Mutating an antibody Fv against a MarR family regulator from Alistipes

Target, a MarR family transcriptional regulator from Alistipes (possibly a single domain): MILKPLHIRFLAAMQNIVEDKKARRVVPSAALSMELVHFLKLSRAEVERIGAELATAGEISTGDTINQKYYKPSNE

Starting Fv, with heavy (HC) and light (LC) chains: VH: EVKLEESGGGLVQPGGSMKLSCVASGISSLSGIFSWVRQSPEKGLEWVAEIIGGSLIAATHYAASVKGRFTISRDDSKSSVYLQMNNLRPEDTGIYYCTTIIDPITMKTYWGQGTSLTVSS VL: DIVLTQSPASLAVSLGQRATISCRASESVKRDDFNFLNWFQQRPGQPPKLLIYAASNLASGVPARFSGSGSGTDFSLNIHPMEEDDTAMYFCQQEHNGKYTFGGGTKLEIK

A model of the two together, with the target as the first chain:
Amino acid sequence: MILKPLHIRFLAAMQNIVEDKKARRVVPSAALSMELVHFLKLSRAEVERIGAELATAGEISTGDTINQKYYKPSNE
Amino acid sequence: EVKLEESGGGLVQPGGSMKLSCVASGISSLSGIFSWVRQSPEKGLEWVAEIIGGSLIAATHYAASVKGRFTISRDDSKSSVYLQMNNLRPEDTGIYYCTTIIDPITMKTYWGQGTSLTVSS
Amino acid sequence: DIVLTQSPASLAVSLGQRATISCRASESVKRDDFNFLNWFQQRPGQPPKLLIYAASNLASGVPARFSGSGSGTDFSLNIHPMEEDDTAMYFCQQEHNGKYTFGGGTKLEIK
Repeated sequence: MILKPLHIRFLAAMQNIVEDKKARRVVPSAALSMELVHFLKLSRAEVERIGAELATAGEISTGDTINQKYYKPSNE
Repeated sequence: EVKLEESGGGLVQPGGSMKLSCVASGISSLSGIFSWVRQSPEKGLEWVAEIIGGSLIAATHYAASVKGRFTISRDDSKSSVYLQMNNLRPEDTGIYYCTTIIDPITMKTYWGQGTSLTVSS
Repeated sequence: DIVLTQSPASLAVSLGQRATISCRASESVKRDDFNFLNWFQQRPGQPPKLLIYAASNLASGVPARFSGSGSGTDFSLNIHPMEEDDTAMYFCQQEHNGKYTFGGGTKLEIK
């Protein structure tokens, strides 16, 4: 897919959160929806829409926790 | 304790250039959004630019009033964020603050003390 | 861009009384369940400090005498009881997708 500026911003934020968690040895090392909401200043619906677009395109992996989605690089 | 310290401000003539620096201390890595915000009596507080991410993937964004003239960058090895300002105008005059959200869990934010820029002949 | 209009521009309040500062947005700052409207305090000679985020949430270390309310386009900051340390400029700020604008500010001082 052609990545729009908002996709690039999402990917940069997700990568920063994941790398910070890895450096602090936090497991699982994935960015949560609400972390991205606060970090990117987007609504939860906007975060989840962008995450779904990127996941469908194979740029990231996504899944569910009890109360929100998580996002991480593909193959992690 | 996290601290942000700006430097590089001063007096410059219209059309000139200036580079601002922001050094972050008290953190193990730059993991957040870094922004420049300026303040003047005439315009109040005005967001200028942001950078998120690092050497692998980075996102930058600029206020319309500075796009094409200002460049935000970061050097993670020096825990520093920069603002290169070219073709300066009198309306760029103000106090420039470096600001960040360091902790995405607590959303704790930090502001430096600011550095003063005066663009005047 | 979303324009934020604060009122009043200046306000003097007696110690122990209530101060109320208003902020109106030119278009809704509500996205789903979130109001992307923050309040900042700036004491003389200091940088801005976050007081309230998402319209009504107190930032870390902010005393409970500060409160925020409102939704959509109309927001208020309340300070009760007013204390000497509350003499400052107060700004509302909206943010969305890394872009943000500020209100023009309200000067608050002891009467």

Each chain is numbered sequentially, and binder residues are marked HC or LC. All structures and binding changes here are computed predictions rather than experimental observations.

The site combines a helical stretch of the target from I8 to D20, a second around H38 and F39, and the K41–S43 loop leading to E46. Initially, CDR-H2 lies along the first stretch, where HC E50 forms a salt bridge with target R9. HC I33 and I52 meet target F39, while CDR-L1 and CDR-L3 engage the loop. Each variant is built from and compared with the incumbent, the best design so far.

Variant 1. With I to L at HC position 57 and F to M at LC position 36, the modelled interface deteriorates sharply. In the incumbent, HC I57 rests against target I8, L11, A12 and Q15, and LC F36 covers target K41 to S43. The variant cannot be placed reliably. Both replacements are hydrophobic, so shape may matter beyond hydrophobicity. The starting design stays.

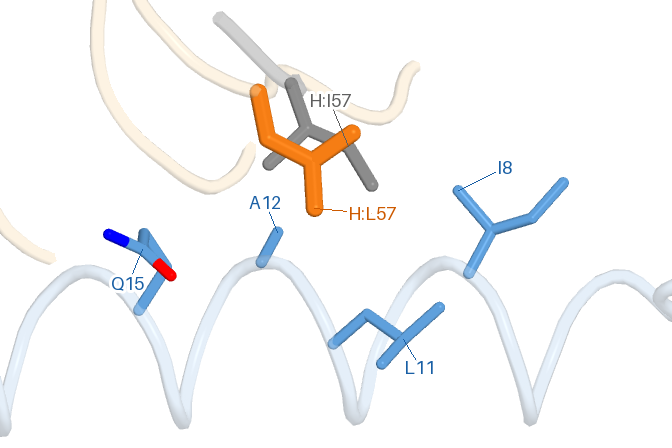
HC I to L at position 57 beside target I8, L11, A12 and Q15, with the old side chain gray, the new one orange and target residues blue. Dashes in these pictures mark polar contacts in a single prediction; the text follows the consensus of the predictions, so the two can differ.

Variant 2. D to L at LC position 32 and G to L at LC position 98 make the modelled interface deteriorate severely. No dependable pose emerges. Leucine cannot reproduce the hydrogen bond from LC D32 to target S43, and may crowd the spot where LC G98 grazes target R9. Neither mutation is kept.

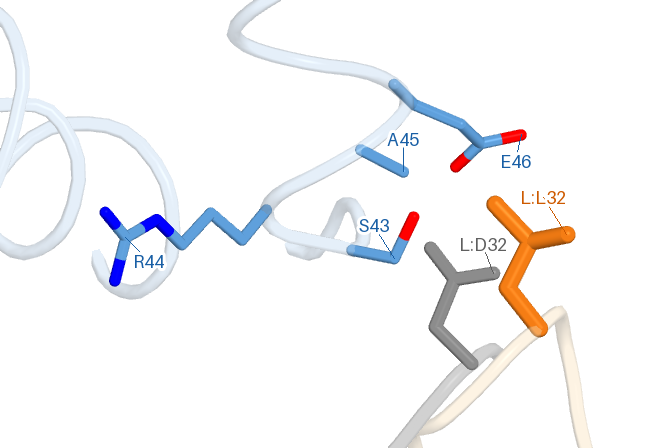
LC D to L at position 32, with target S43 through E46.

Variant 3. The mutations are G to Y at HC position 32 and M to Y at HC position 107, and the modelled interface is essentially unchanged in quality. HC Y32 only brushes target N16, much as glycine did, while HC Y107 trades the methionine's contact with target H38 for K41. Both rings apparently fit without net benefit, and the incumbent stands.

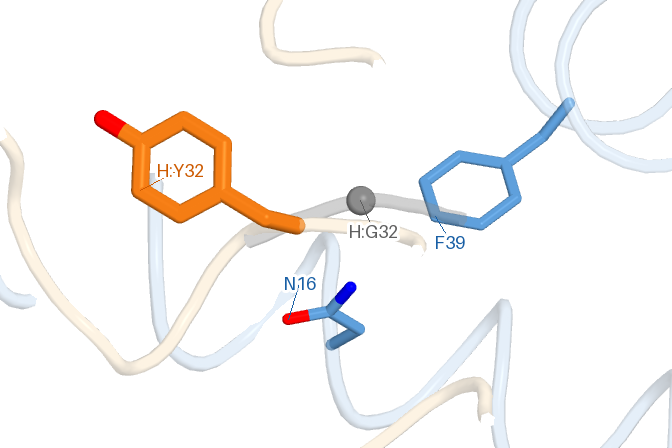
HC G to Y at position 32, near target N16 and F39.

Variant 4. Combining I to E at HC position 105, N to Q at LC position 97 and Y to W at LC position 100 improves the modelled interface. HC E105 lies against target H38, whereas isoleucine only skimmed target E35. LC Q97 gives up the asparagine's hydrogen bonds to target R9 and K41, and neither aromatic at LC 100 has a lasting contact. Elsewhere, LC E95 gains a salt bridge with target R9 and LC R31 reaches target L42. These gains may outweigh the losses, though no single mutation can be credited. All three carry forward.

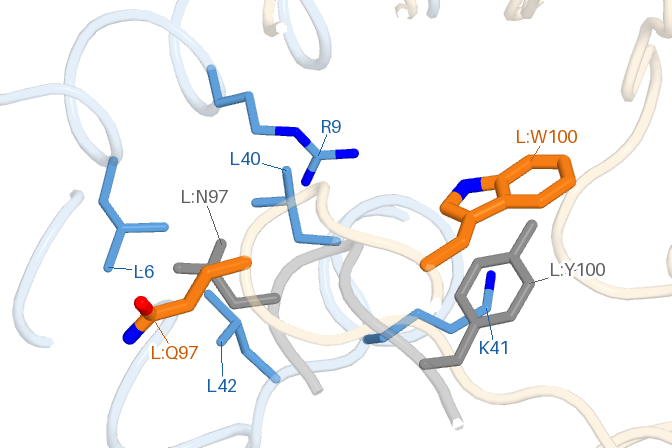
LC N to Q at position 97 and Y to W at position 100, with target L6, R9 and L40 through L42.

Variant 5. After L to Y at HC position 56 and D to E at LC position 32, the modelled interface deteriorates. HC 56 and its neighbour I57 both lose target Q15. LC E32 still touches target S43 but lacks the aspartate's hydrogen bond to the target R44 backbone, perhaps because it is too long. HC E105 also sits near the like-charged target E35. The variant is dropped.

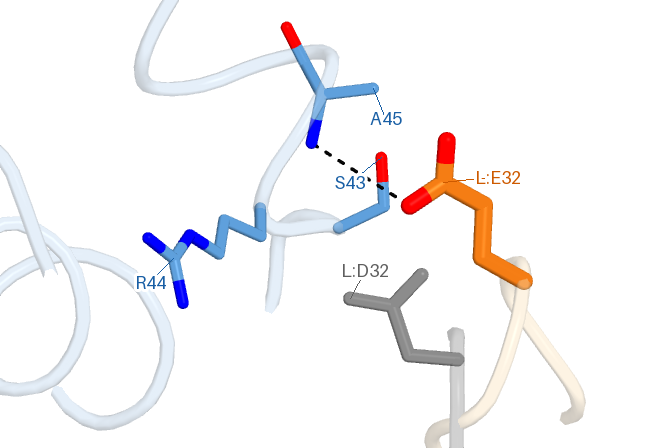
LC D to E at position 32, with target S43, R44 and A45.

Variant 6. F to L at LC position 34 accompanies E to R at LC position 95, and the modelled interface deteriorates greatly. The binding mode becomes uncertain. LC F34 had covered target M34, V37 and H38, and LC E95 had paired with target R9 beside K41. An arginine facing those two basic residues is plausibly repelled. The incumbent remains.

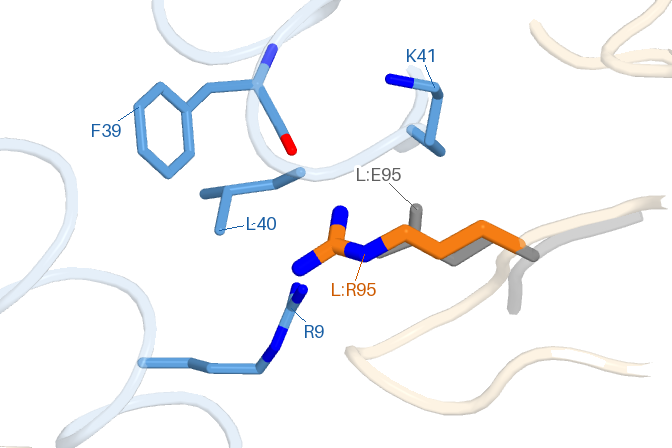
LC E to R at position 95, overlaid on the incumbent's pose, with target R9 and F39 through K41.

Variant 7. This variant carries I to V at HC position 57, A to G at HC position 59 and R to Q at LC position 31; the modelled interface deteriorates. HC V57 touches target I8, L11 and A12 but loses Q15, and HC G59 releases target I8 and R9. LC Q31 keeps target L42 but not S43. The pose shifts, possibly because the smaller HC side chains support the helix less well. None is retained.

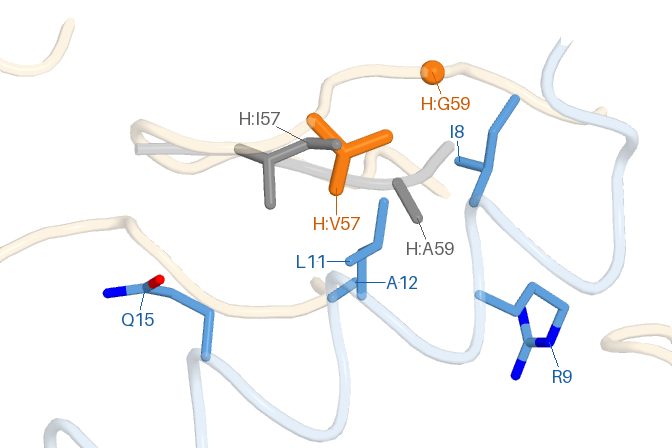
HC I to V at position 57 and A to G at position 59, with target I8, R9, L11, A12 and Q15.

Variant 8. G to D at HC position 53, with F to W at LC position 36, causes the modelled interface to deteriorate steeply. HC G53 had lain just within reach of target N16, and LC F36 against target K41. Added bulk could obstruct either site, but the pose is too uncertain to tell. Both are discarded.

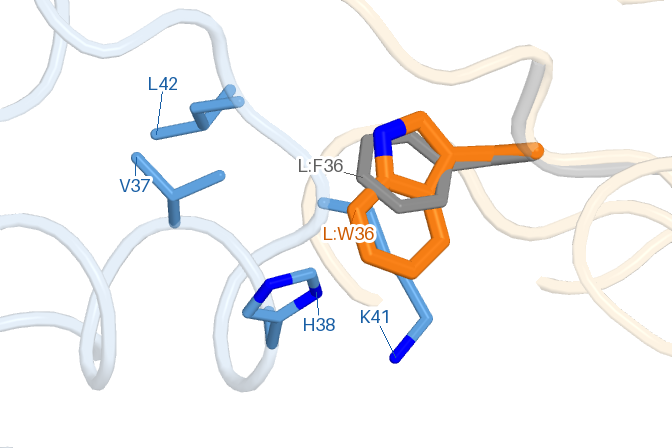
LC F to W at position 36, overlaid on the incumbent's pose, with target V37, H38, K41 and L42.

Variant 9. On changing P to V at HC position 104 and D to Y at LC position 32, the modelled interface deteriorates heavily. No reliable placement is found. The mutations remove a rigid proline from against target F39 and put a large ring where aspartate bonded to the target R44 backbone; either could be disruptive. The incumbent holds.

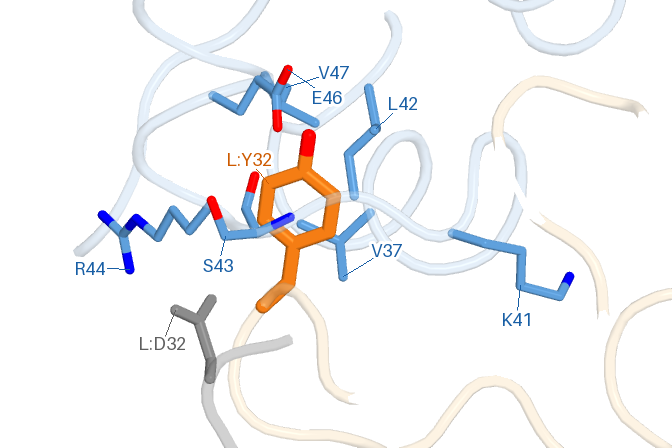
LC D to Y at position 32, overlaid on the incumbent's pose, with target V37, K41 through R44, E46 and V47.

Variant 10. With I to M at HC position 33, E to Y at HC position 50 and F to D at LC position 36, the modelled interface deteriorates drastically. The original residues contacted target F39, R9 and K41, respectively, and the variant has no trustworthy pose. Tyrosine cannot replace the salt bridge to target R9, and an acid at LC 36 appears not to compensate. All three are set aside.

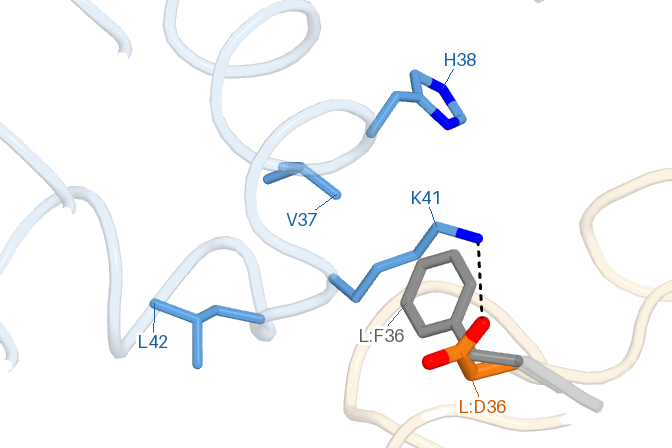
LC F to D at position 36, with target V37, H38, K41 and L42.

Variant 11. S to E at HC position 55 and L to S at HC position 56 improve the modelled interface. HC E55 loses the serine's hydrogen bond to target E19, HC S56 hardly reaches target Q15, and HC I57 loses its backbone hydrogen bond to Q15. HC P104 gains contact with target H38, but the contacts do not readily explain the result. This becomes the incumbent.

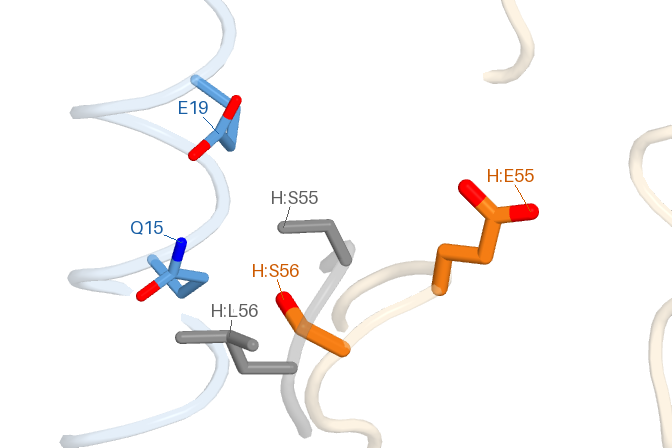
HC S to E at position 55 and L to S at position 56, with target Q15 and E19.

Variant 12. Pairing I to P at HC position 33 with M to G at HC position 107 makes the modelled interface deteriorate markedly. HC P33 keeps the contact with target F39, and HC L30 and G53 gain backbone hydrogen bonds to target N16. HC G107 loses only a marginal contact with target K41, so the contacts leave the decline unexplained. The pair is not adopted.

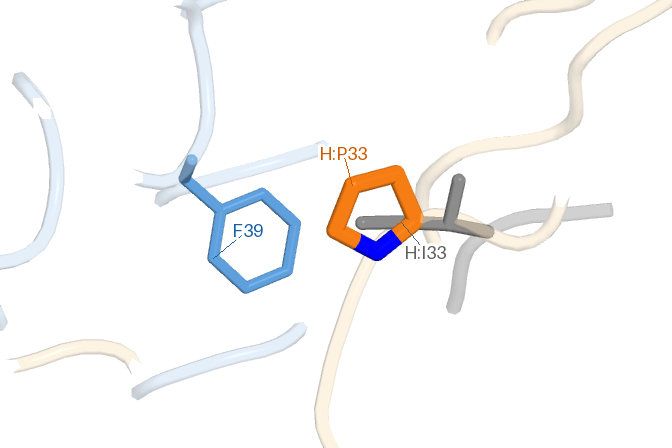
HC I to P at position 33, beside target F39.

Variant 13. For I to L at HC position 102 with M to G at HC position 107, the modelled interface deteriorates sharply. Neither new residue holds a persistent target contact, yet the pose moves and HC I57 loses target Q15. Glycine at HC 107 is shared with variant 12 and may loosen CDR-H3, although it is never tested alone. The incumbent stays.

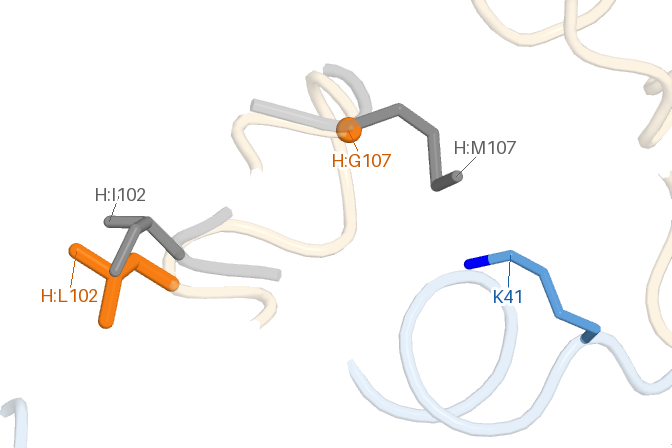
HC I to L at position 102 and M to G at position 107, with target K41.

Variant 14. I to V at HC position 57 and A to G at HC position 59 recur without an LC mutation, and the modelled interface deteriorates severely. HC V57 exchanges target Q15 for A12. HC G59 loses target R9 and scarcely meets I8, and the pose shifts again. The pair alone is therefore harmful in this background, probably through lost packing against the helix, and is rejected.

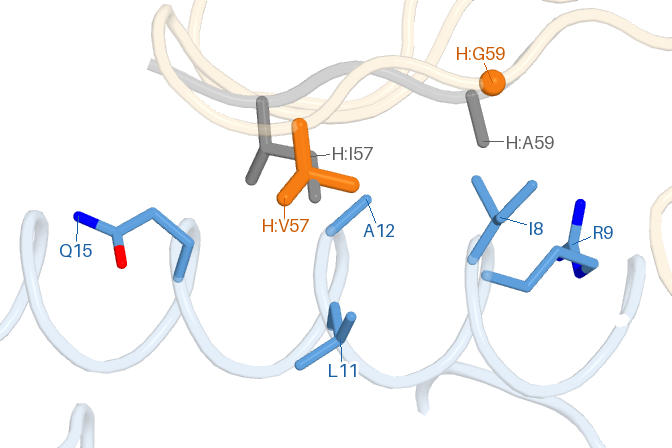
HC I to V at position 57 and A to G at position 59, with target I8, R9, L11, A12 and Q15.

Variant 15. Under G to I at HC position 53, F to V at LC position 34 and F to G at LC position 36, the modelled interface deteriorates greatly. The complex cannot be positioned with confidence. Removing both rings likely strips cover from target M34, V37, H38 and K41, while isoleucine may crowd target A12. Nothing carries forward.

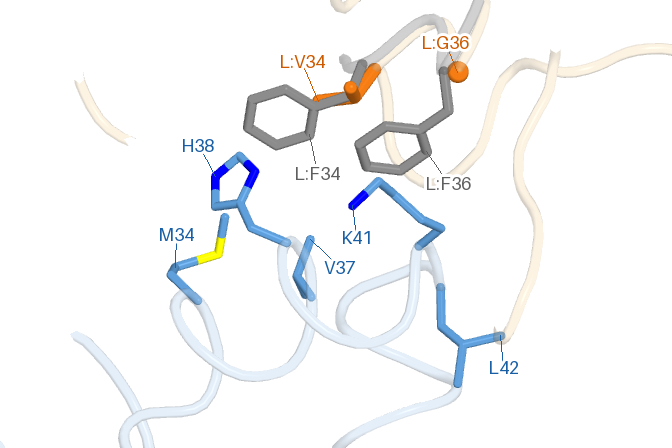
LC F to V at position 34 and F to G at position 36, overlaid on the incumbent's pose, with target M34, V37, H38, K41 and L42.

Variant 16. E to S at HC position 105 joins R to S at LC position 31, and the modelled interface deteriorates steeply. The serines appear too short: HC 105 loses target H38, and LC 31 loses target L42 while keeping S43. The salt bridge from LC E95 also moves from target R9 to K41. The incumbent is unchanged.

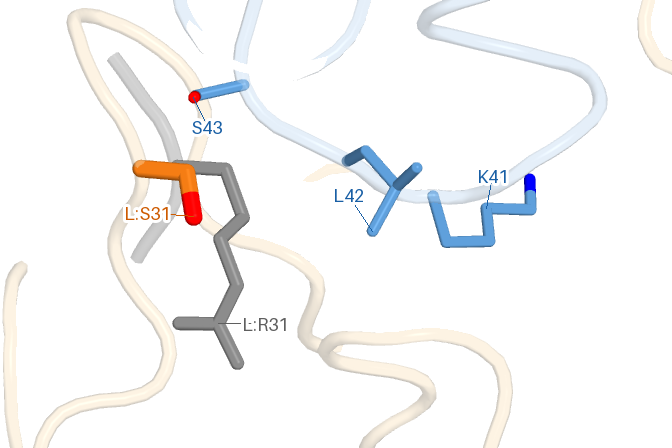
LC R to S at position 31, with target K41, L42 and S43.

Variant 17. With I to P at HC position 33 and E to D at LC position 95, the modelled interface improves. HC P33 stays against target F39, and the shorter LC D95 forms a salt bridge with target K41 instead of R9. HC L30 gains a backbone hydrogen bond to target N16, HC I52 reaches target A13, and HC M107 replaces HC E105 against target H38. LC D32 loses its bond to target R44. Proline is evidently tolerated here, which further implicates HC G107 in variant 12. Both mutations are kept.

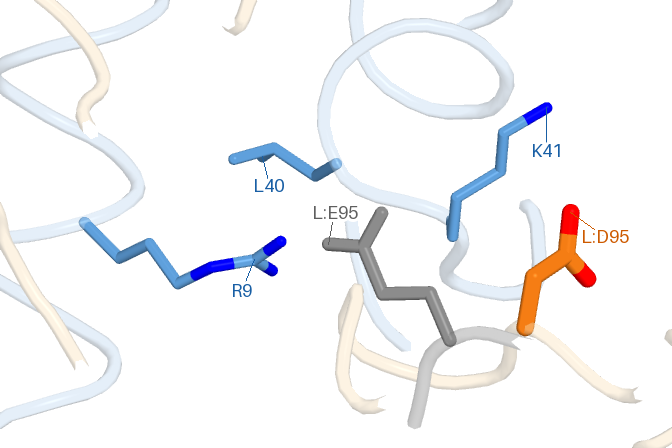
LC E to D at position 95, with target R9, L40 and K41.

Variant 17 is the best design overall, combining the mutations of variants 4, 11 and 17. Its modelled interface is confidently placed and greatly improved over the start.

Final sequence: VH: EVKLEESGGGLVQPGGSMKLSCVASGISSLSGPFSWVRQSPEKGLEWVAEIIGGESIAATHYAASVKGRFTISRDDSKSSVYLQMNNLRPEDTGIYYCTTIIDPETMKTYWGQGTSLTVSS VL: DIVLTQSPASLAVSLGQRATISCRASESVKRDDFNFLNWFQQRPGQPPKLLIYAASNLASGVPARFSGSGSGTDFSLNIHPMEEDDTAMYFCQQDHQGKWTFGGGTKLEIK

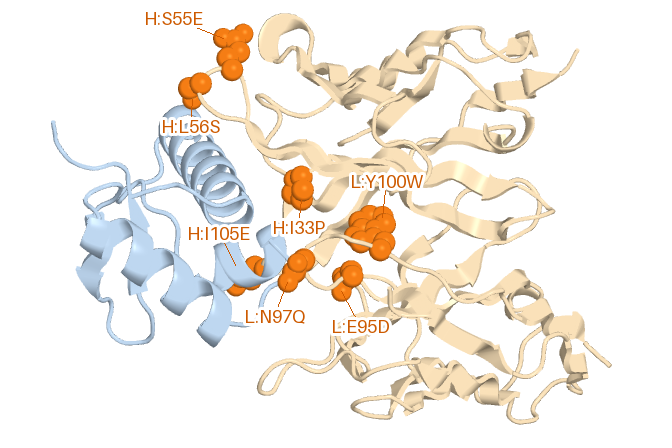
The whole final complex, with the target pale blue, the binder pale orange and side chains that differ from the start as orange spheres.

Because every variant combines mutations, preferences at single positions are inferences. Along the target's first helical stretch, the predictions favor hydrophobic packing from HC I52, I57 and A59, with proline or isoleucine at HC 33 against target F39. They favor acids opposite the basic residues: HC E50 for target R9, and LC D95 for target K41. Around the target loop they favor phenylalanine at LC 36 and a short acid at LC 32 to hydrogen bond with target S43. LC H96 bonds to target E46, and LC Q97 makes backbone hydrogen bonds with target R9 and K41. Near target H38, they favor retaining LC F34 and a substantial side chain such as methionine at HC 107.

The predictions argue against shrinking HC 57 and 59 together, replacing either CDR-L1 phenylalanine or LC D32, placing a positive charge at LC 95, adding side chains at HC G53, or introducing glycine at HC 107.